An arginine in a loop just beyond a lysine-rich helix marked the site on the bacterial mitomycin resistance protein against which an antibody Fv was varied. All structures and binding outcomes described here came from a predictive model, and none was measured experimentally.

The target sequence was: MKKVSAGAEAIWFEEIPNVGKRIAGDFKKLGFFGPQELKGKSPFKLYQKLCKLTRFRHDPCVLDTFMAAVDFMNGAPAKPWWRYTSERKKNYPNI

The starting design was: VH: EVQLQESGAELVRPGTSVKMSCKAAGYTFTKFIMGWVKQRPGHGLEWIGDIIPENGSANYNEKFKGKATLTADTSSSTAYMQLSSLTSEDSALYYCARDRDPVNPGSAYWGQGTLVTVSA VL: DIVMTQSPASLSASVGETVTITCRASENINDDVTWYQQKQGKSPQLLVYNADKLGEGVPSRFSGSGSGTQFSLKINSLQPEDFGSYYCQHENYLTETFGTGTKLEIK

Structure prediction before any mutation:
Amino acid sequence: MKKVSAGAEAIWFEEIPNVGKRIAGDFKKLGFFGPQELKGKSPFKLYQKLCKLTRFRHDPCVLDTFMAAVDFMNGAPAKPWWRYTSERKKNYPNI
Amino acid sequence: EVQLQESGAELVRPGTSVKMSCKAAGYTFTKFIMGWVKQRPGHGLEWIGDIIPENGSANYNEKFKGKATLTADTSSSTAYMQLSSLTSEDSALYYCARDRDPVNPGSAYWGQGTLVTVSA
Amino acid sequence: DIVMTQSPASLSASVGETVTITCRASENINDDVTWYQQKQGKSPQLLVYNADKLGEGVPSRFSGSGSGTQFSLKINSLQPEDFGSYYCQHENYLTETFGTGTKLEIK
């Protein structure tokens, strides 16, 4: 699916950079209907709830992807998810 | 308005089983985890387990594995807990409780409690 | 398993006083603490989530603080309706643990 250049243009989850079919499914599991609902959310709390809803400790790069998606929806330029790994390891070393 | 209505008090004999219910209203039942909590006088609150109604996946406090069985009926928006092999230690008030929202932890909605009394 | 230990186990205070209840976690749990109030004969009610966020409709005289292993619930200007028990709670993706509880009695 084609990616949008700014968060305001996103209608479908898969239009968000870094967000494919699996991550879009994860947002739907979390109860979101569309990309605009991601604005202002905590990526860490989304990751924790996903783990609880699935009874599974997901790979930490899922949190990196959530950080990228939320940052983009909050107005930041698109960045690859691995640009967030350093921040995640600093703030959440135990996941 | 979110409401959790639990089934009525139970007076039961040791060695039997009891099944209680928690009927949900005012929200989409399949979108939230339903938890169960035990309270005996002087023992505070004790988490029993929780269930994901959408797929029936239940998870239990180790102390309650083999004691409690959690199920959910999505067609009636009702969660159930069955307690087996009852002893006097199972005499307690039992709450169902729902998550606050899809992101943040914590149970914001509680049933009124089901009192179970196990008496010889 | 994570253990949540509250102190004090009970306390008495007068209307208008400020009280603080503490909760200690056996390991670092970041801000993953919820506080509940339970009035006698009633179901628990959420007061604070994520350590310091007030639940909906909770009076501003309640406040939560802390991170890591040490957490506090503070009640400013205690009111008669604040009588009851207070519990901290932690959850992760598998389990939930309640604190040992604090009974607050109003003189």
């Amino acid at each position: 699916m084609k990616k949008v250049s700014a968060g305001a243009e996103a209608i479908w989850f898969e239009e968000i950079p870094n967000v494919g079919k699996r991550i879009a499914g994860d947002f739907k599991k979390l109860g979101f209907f569309g990309p605009q609902e991601l604005k202002g959310k905590s990526p860490f709390k989304l990751y924790q709830k996903l783990c609880k809803l699935t009874r599974f400790r997901h790979d930490p790069c899922v949190l990196d992807t959530f950080m990228a998606a939320v940052d983009f929806m909050n107005g930041a330029p698109a960045k690859p998810w691995w640009r967030y790994t350093s921040e995640r390891k600093k703030n959440y070393p135990n996941i | 308005e979110v409401q959790l209505q639990e089934s009525g008090a139970e007076l039961v004999r040791p060695g039997t089983s009891v099944k209680m219910s928690c009927k949900a209203a005012g929200y989409t039942f399949t979108k939230f985890i339903m938890g169960w909590v035990k309270q005996r006088p002087g023992h505070g609150l004790e988490w029993i387990g929780d269930i994901i109604p959408e797929n029936g996946s239940a998870n239990y406090n180790e102390k309650f594995k083999g004691k409690a069985t959690l199920t959910a009926d999505t067609s009636s928006s009702t969660a159930y807990m069955q307690l087996s092999s009852l002893t006097s230690e199972d005499s307690a008030l039992y709450y169902c409780a729902r998550d606050r929202d899809p992101v943040n932890p914590g149970s914001a909605y509680w049933g009124q409690g089901t009192l179970v009394t196990v008496s010889a | 398993d994570i253990v949540m230990t509250q102190s004090p186990a009970s306390l008495s205070a007068s209307v208008g006083e400020t009280v603080t209840i503490t909760c200690r976690a056996s390991e670092n749990i970041n801000d993953d603490v919820t506080w509940y109030q339970q009035k006698q004969g009633k179901s628990p009610q959420l007061l604070v989530y994520n350590a310091d966020k007030l639940g909906e409709g909770v009076p501003s005289r309640f406040s939560g603080s802390g991170s890591g292993t040490q957490f506090s619930l503070k009640i400013n200007s205690l009111q008669p309706e604040d009588f009851g028990s207070y519990y901290c709670q932690h959850e992760n993706y598998l389990t939930e643990t309640f604190g040992t509880g604090t009974k607050l009695e109003i003189k």

Residues were numbered sequentially along each chain, with HC and LC denoting the binder's heavy and light chains. Initially, HC D50 formed a salt bridge with that arginine, target R55. Along the helix, target K45 paired with LC D31 and D32, K49 with HC D99, and K52 with LC E91 and E96. Each variant was compared with the reference, the best design up to that point.

HC P102F with V103I, both in CDR-H3, was predicted to improve on the starting design. The proline had only grazed target L30 and K49, whereas phenylalanine packed against L30 and G31. Isoleucine kept valine's contacts with target F32, K45 and L46, losing K41. The larger side chains plausibly covered this nonpolar patch better, and both were carried forward.

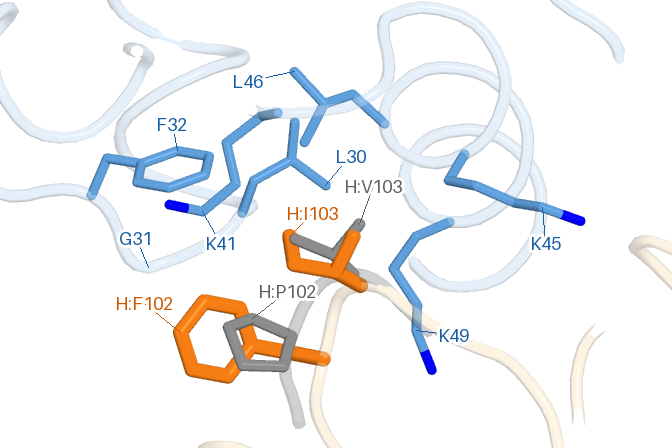
HC P102F and V103I near target L30, G31, F32 and L46, with old side chains gray, new ones orange and target residues blue. In every panel, a dashed line is a polar contact in that particular model; a bond that most other predictions lack is treated as absent in the text.

Given HC N59D and I103W, the model expected diminished binding. The binder adopted a different pose: position 59 in CDR-H2, formerly at the edge of target R55, paired with K45, and tryptophan lay against target Y47, C51 and R57. The indole may have been too bulky for isoleucine's place. The reference was retained.

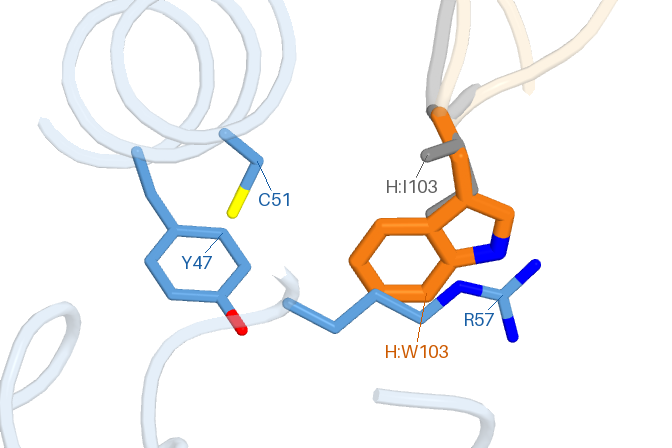
HC I103W near target Y47, C51 and R57, with the old binder superimposed on the new pose.

The variant carrying HC D50E and S57D performed far worse than the reference in prediction. Both CDR-H2 residues had hydrogen-bonded to target R55 through backbone atoms, and D50 had also supplied the salt bridge. The model could not place this binder reliably, so added negative charge was evidently not enough.

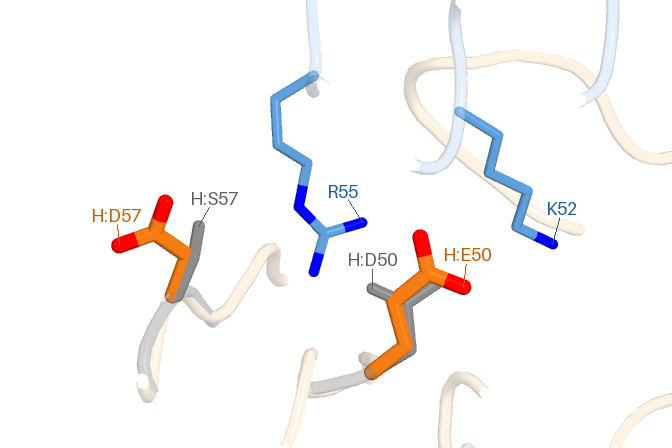
HC D50E and S57D near target K52 and R55, with the variant superimposed on the earlier pose.

Once HC D50Q and LC E96W were introduced, the modelled interaction weakened sharply. The changes removed the acids paired with target R55 and, from CDR-L3, with K52. No dependable pose emerged, perhaps because two neighbouring positive charges had each lost a partner.

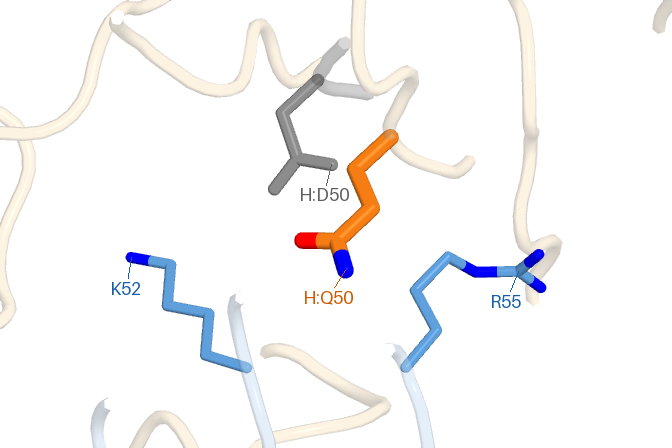
HC D50Q near target K52 and R55.

With HC D50S and LC Y93M, the binder was predicted to bind far less avidly. Serine could not replace the salt bridge to target R55, and methionine lacked the CDR-L3 ring that had rested on target C51, K52, R55, F56 and R57. The pose was again uncertain. Three such results implicated HC D50, although it was never changed alone.

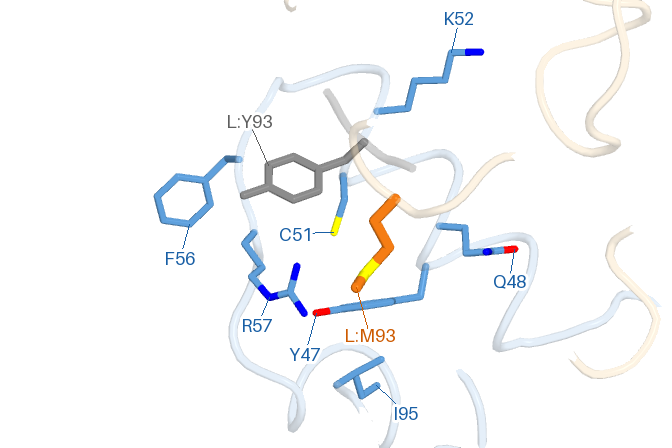
LC Y93M near target C51, K52, F56 and R57.

For HC F102W with LC Y93D, expected binding was weaker than the reference's. Tryptophan added hydrogen bonds with target L30 and K49 and packing against K49 and L53. Aspartate formed a salt bridge with target R57 but gave up tyrosine's contacts with R55 and F56. The lost aromatic surface may have outweighed these gains.

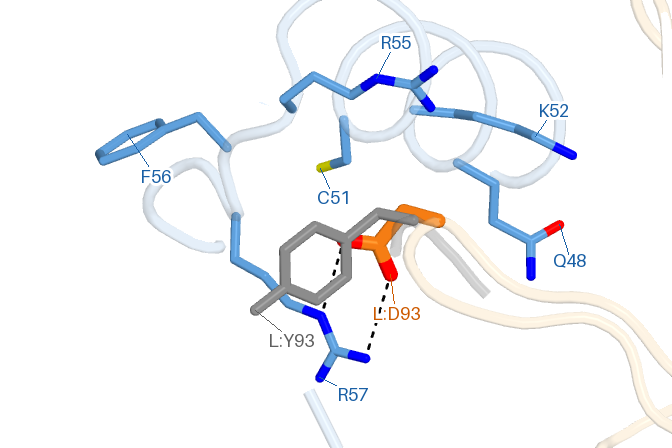
LC Y93D near target C51, K52, R55, F56 and R57.

HC I103P with LC E91D was likely far worse than the reference. Proline touched only target L46, losing F32 and K45, while the shorter acid in CDR-L3 still reached target K52. Reduced packing or a constrained CDR-H3 backbone could account for the decline, though the changes were not separated.

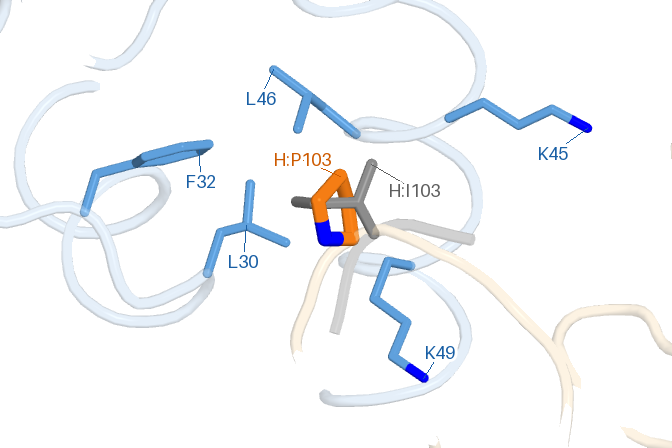
HC I103P near target L30, F32, K45 and L46.

Given LC N28S and N92R, in CDR-L1 and CDR-L3, the model expected poorer binding. Both positions remained peripheral, serine brushing target N94 and arginine Q48 and N94. Nearby, LC N30 moved from target F44 to N91 and Y92, and LC Y93 lost target R55 and F56. Arginine may have been unwelcome beside so basic a surface.

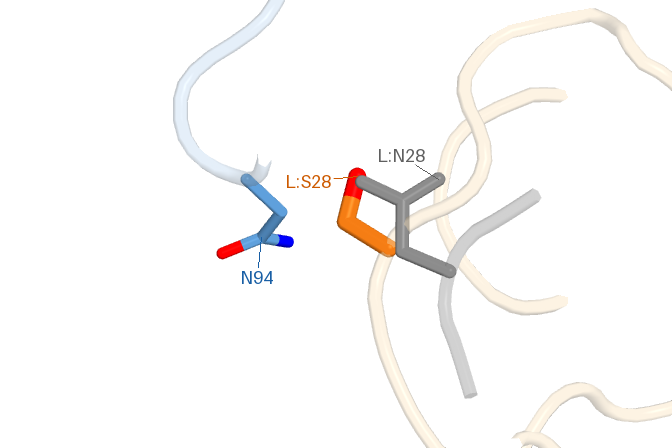
LC N28S near target N94.

The HC S57D and LC N92D variant fell below the reference in prediction. HC D57 kept the backbone hydrogen bond to target R55 and added a salt bridge, while LC position 92 still scarcely reached target K52. These contacts did not explain the decline.

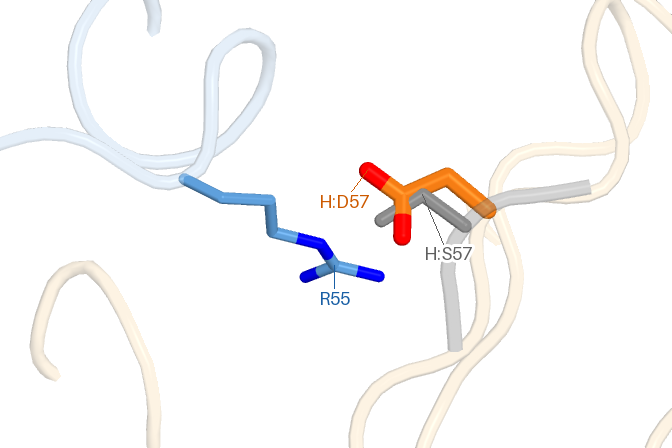
HC S57D near target R55.

Once HC D99N and LC N50D were introduced, the computed interaction weakened. CDR-H3 lost its salt bridge to target K49, while CDR-L2 traded a hydrogen bond and packing at target K45 for a salt bridge. HC I103 also lost target F32. A third acid at K45 may have been poor compensation for leaving K49 unpaired.

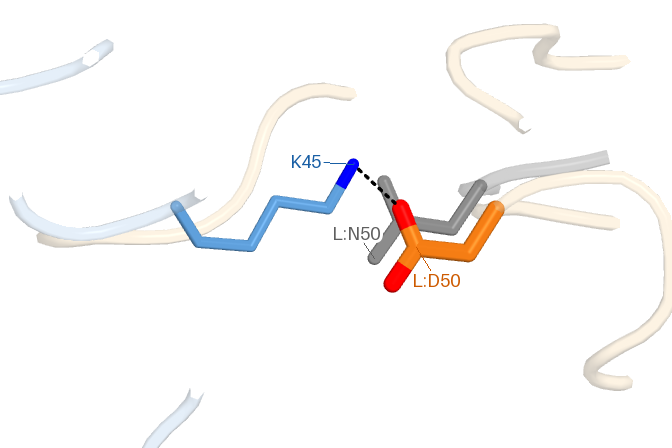
LC N50D near target K45.

With LC N30Y and D32N, both in CDR-L1, the binder was expected to bind more avidly. N30 had packed only against target F44; tyrosine also reached Y92, P93 and I95 in the target's C-terminal tail and hydrogen-bonded to the backbone of N94. LC N32 gave up a salt bridge but hydrogen-bonded to target K45 and Q48. The broader packing offered a plausible explanation, and this variant became the reference.

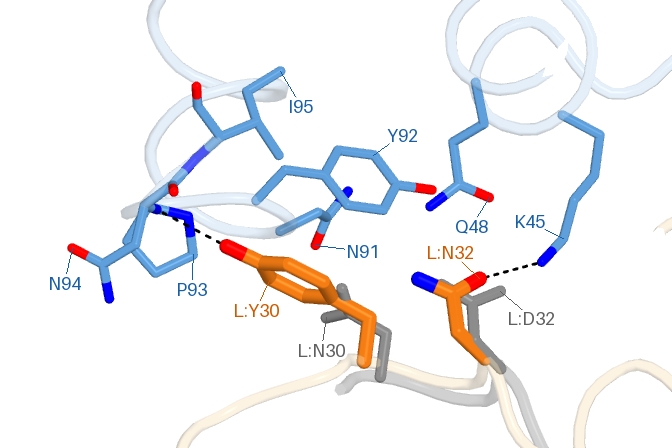
LC N30Y and D32N near target K45, Q48 and N91 to I95.

For LC D31Y with L94I, predicted binding was much weaker than the new reference's. Tyrosine forfeited the salt bridge to target K45 and found no stable contact. The pose shifted, taking LC position 94 in CDR-L3 from the edge of target R55 to G31 and F32, and LC Y30 lost target N94 and I95. Removing the remaining acid at K45 may have loosened the binder's register.

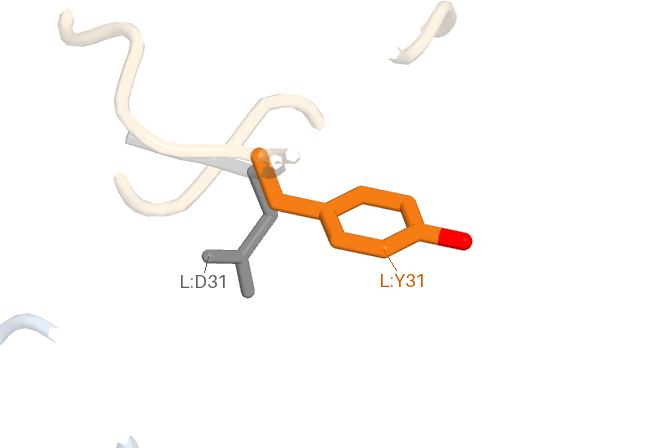
LC D31Y, with the old binder superimposed on the new pose and no target residue close enough to draw.

LC D31N with Y93F was likely worse than the reference. The salt bridge to target K45 became a hydrogen bond. Phenylalanine kept target C51 and R57 but exchanged R55 and F56 for Y47, Q48 and I95, while LC Y30 lost I95. Either the missing charge or the displaced ring could have been responsible.

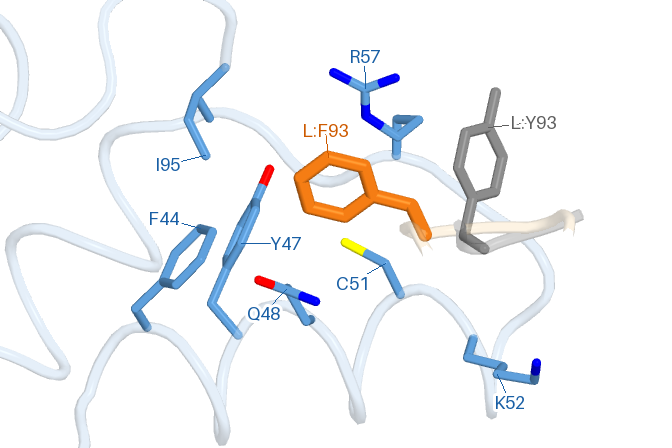
LC Y93F near target Y47, Q48, C51, R57 and I95.

Given HC F102R, HC N104E and LC Y93W, the model expected improved binding. In CDR-H3, F102 had by then only skimmed target L30 and K49, whereas arginine made a backbone hydrogen bond with K49. Glutamate packed against target K45, which asparagine had hardly reached. Tryptophan kept the reference tyrosine's contacts with target C51, R55, F56 and R57 and added K52, as might suit a broader ring. All three were carried forward, their individual contributions unresolved.

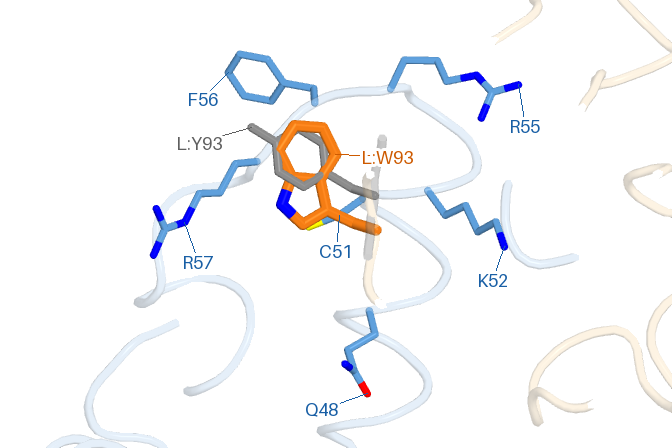
LC Y93W near target C51, K52, R55, F56 and R57.

The LC Y30E and D31N variant performed far worse than this reference in prediction. Glutamate retained only target Y92 from tyrosine's contacts, and asparagine again reduced the K45 salt bridge to a hydrogen bond. HC E104 and LC N50 also stopped packing against target K45. An acid seemed ill suited to the largely nonpolar surface that the ring had covered.

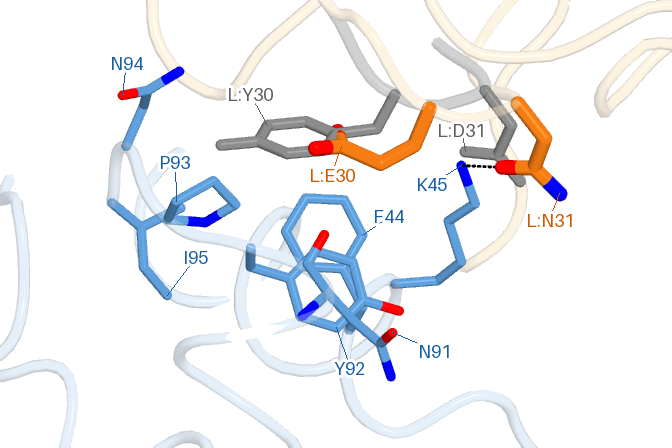
LC Y30E and D31N near target F44, K45 and N91 to I95.

The best design overall combined HC P102R, V103I and N104E with LC N30Y, D32N and Y93W. It was predicted to bind far better than the starting design, with a confidently modelled interface.

Its sequence was: VH: EVQLQESGAELVRPGTSVKMSCKAAGYTFTKFIMGWVKQRPGHGLEWIGDIIPENGSANYNEKFKGKATLTADTSSSTAYMQLSSLTSEDSALYYCARDRDRIEPGSAYWGQGTLVTVSA VL: DIVMTQSPASLSASVGETVTITCRASENIYDNVTWYQQKQGKSPQLLVYNADKLGEGVPSRFSGSGSGTQFSLKINSLQPEDFGSYYCQHENWLTETFGTGTKLEIK

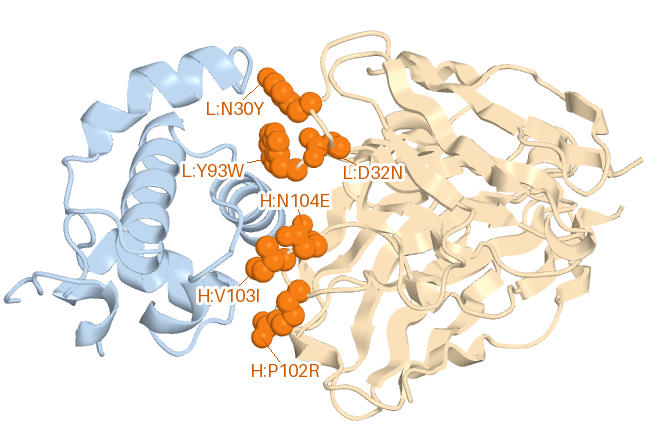
The final complex, with the target pale blue, the binder pale orange and side chains differing from the start as orange spheres.

Taken together, the predictions favored a binder that met the target's basic residues with precisely placed acids: HC D50 at R55 and K52, HC D99 at K49, LC D31 at K45, and LC E91 and E96 at K52. Around these, they favored tyrosine at LC 30 against target F44 and the tail, tryptophan or tyrosine at LC 93 across target C51 to R57, and a branched aliphatic residue at HC 103 against target F32 and L46. HC I33 and I52, never varied, covered target L53, while HC 102 accommodated phenylalanine or arginine.

Because changes were always made in combination, these preferences remained inferences. The predictions argued against altering HC D50, neutralizing LC D31 or HC D99, replacing either light-chain ring with an acid, and placing proline or tryptophan at HC 103. Nor did they favor adding acids simply because the site was basic, since new salt bridges repeatedly appeared in variants expected to bind less well.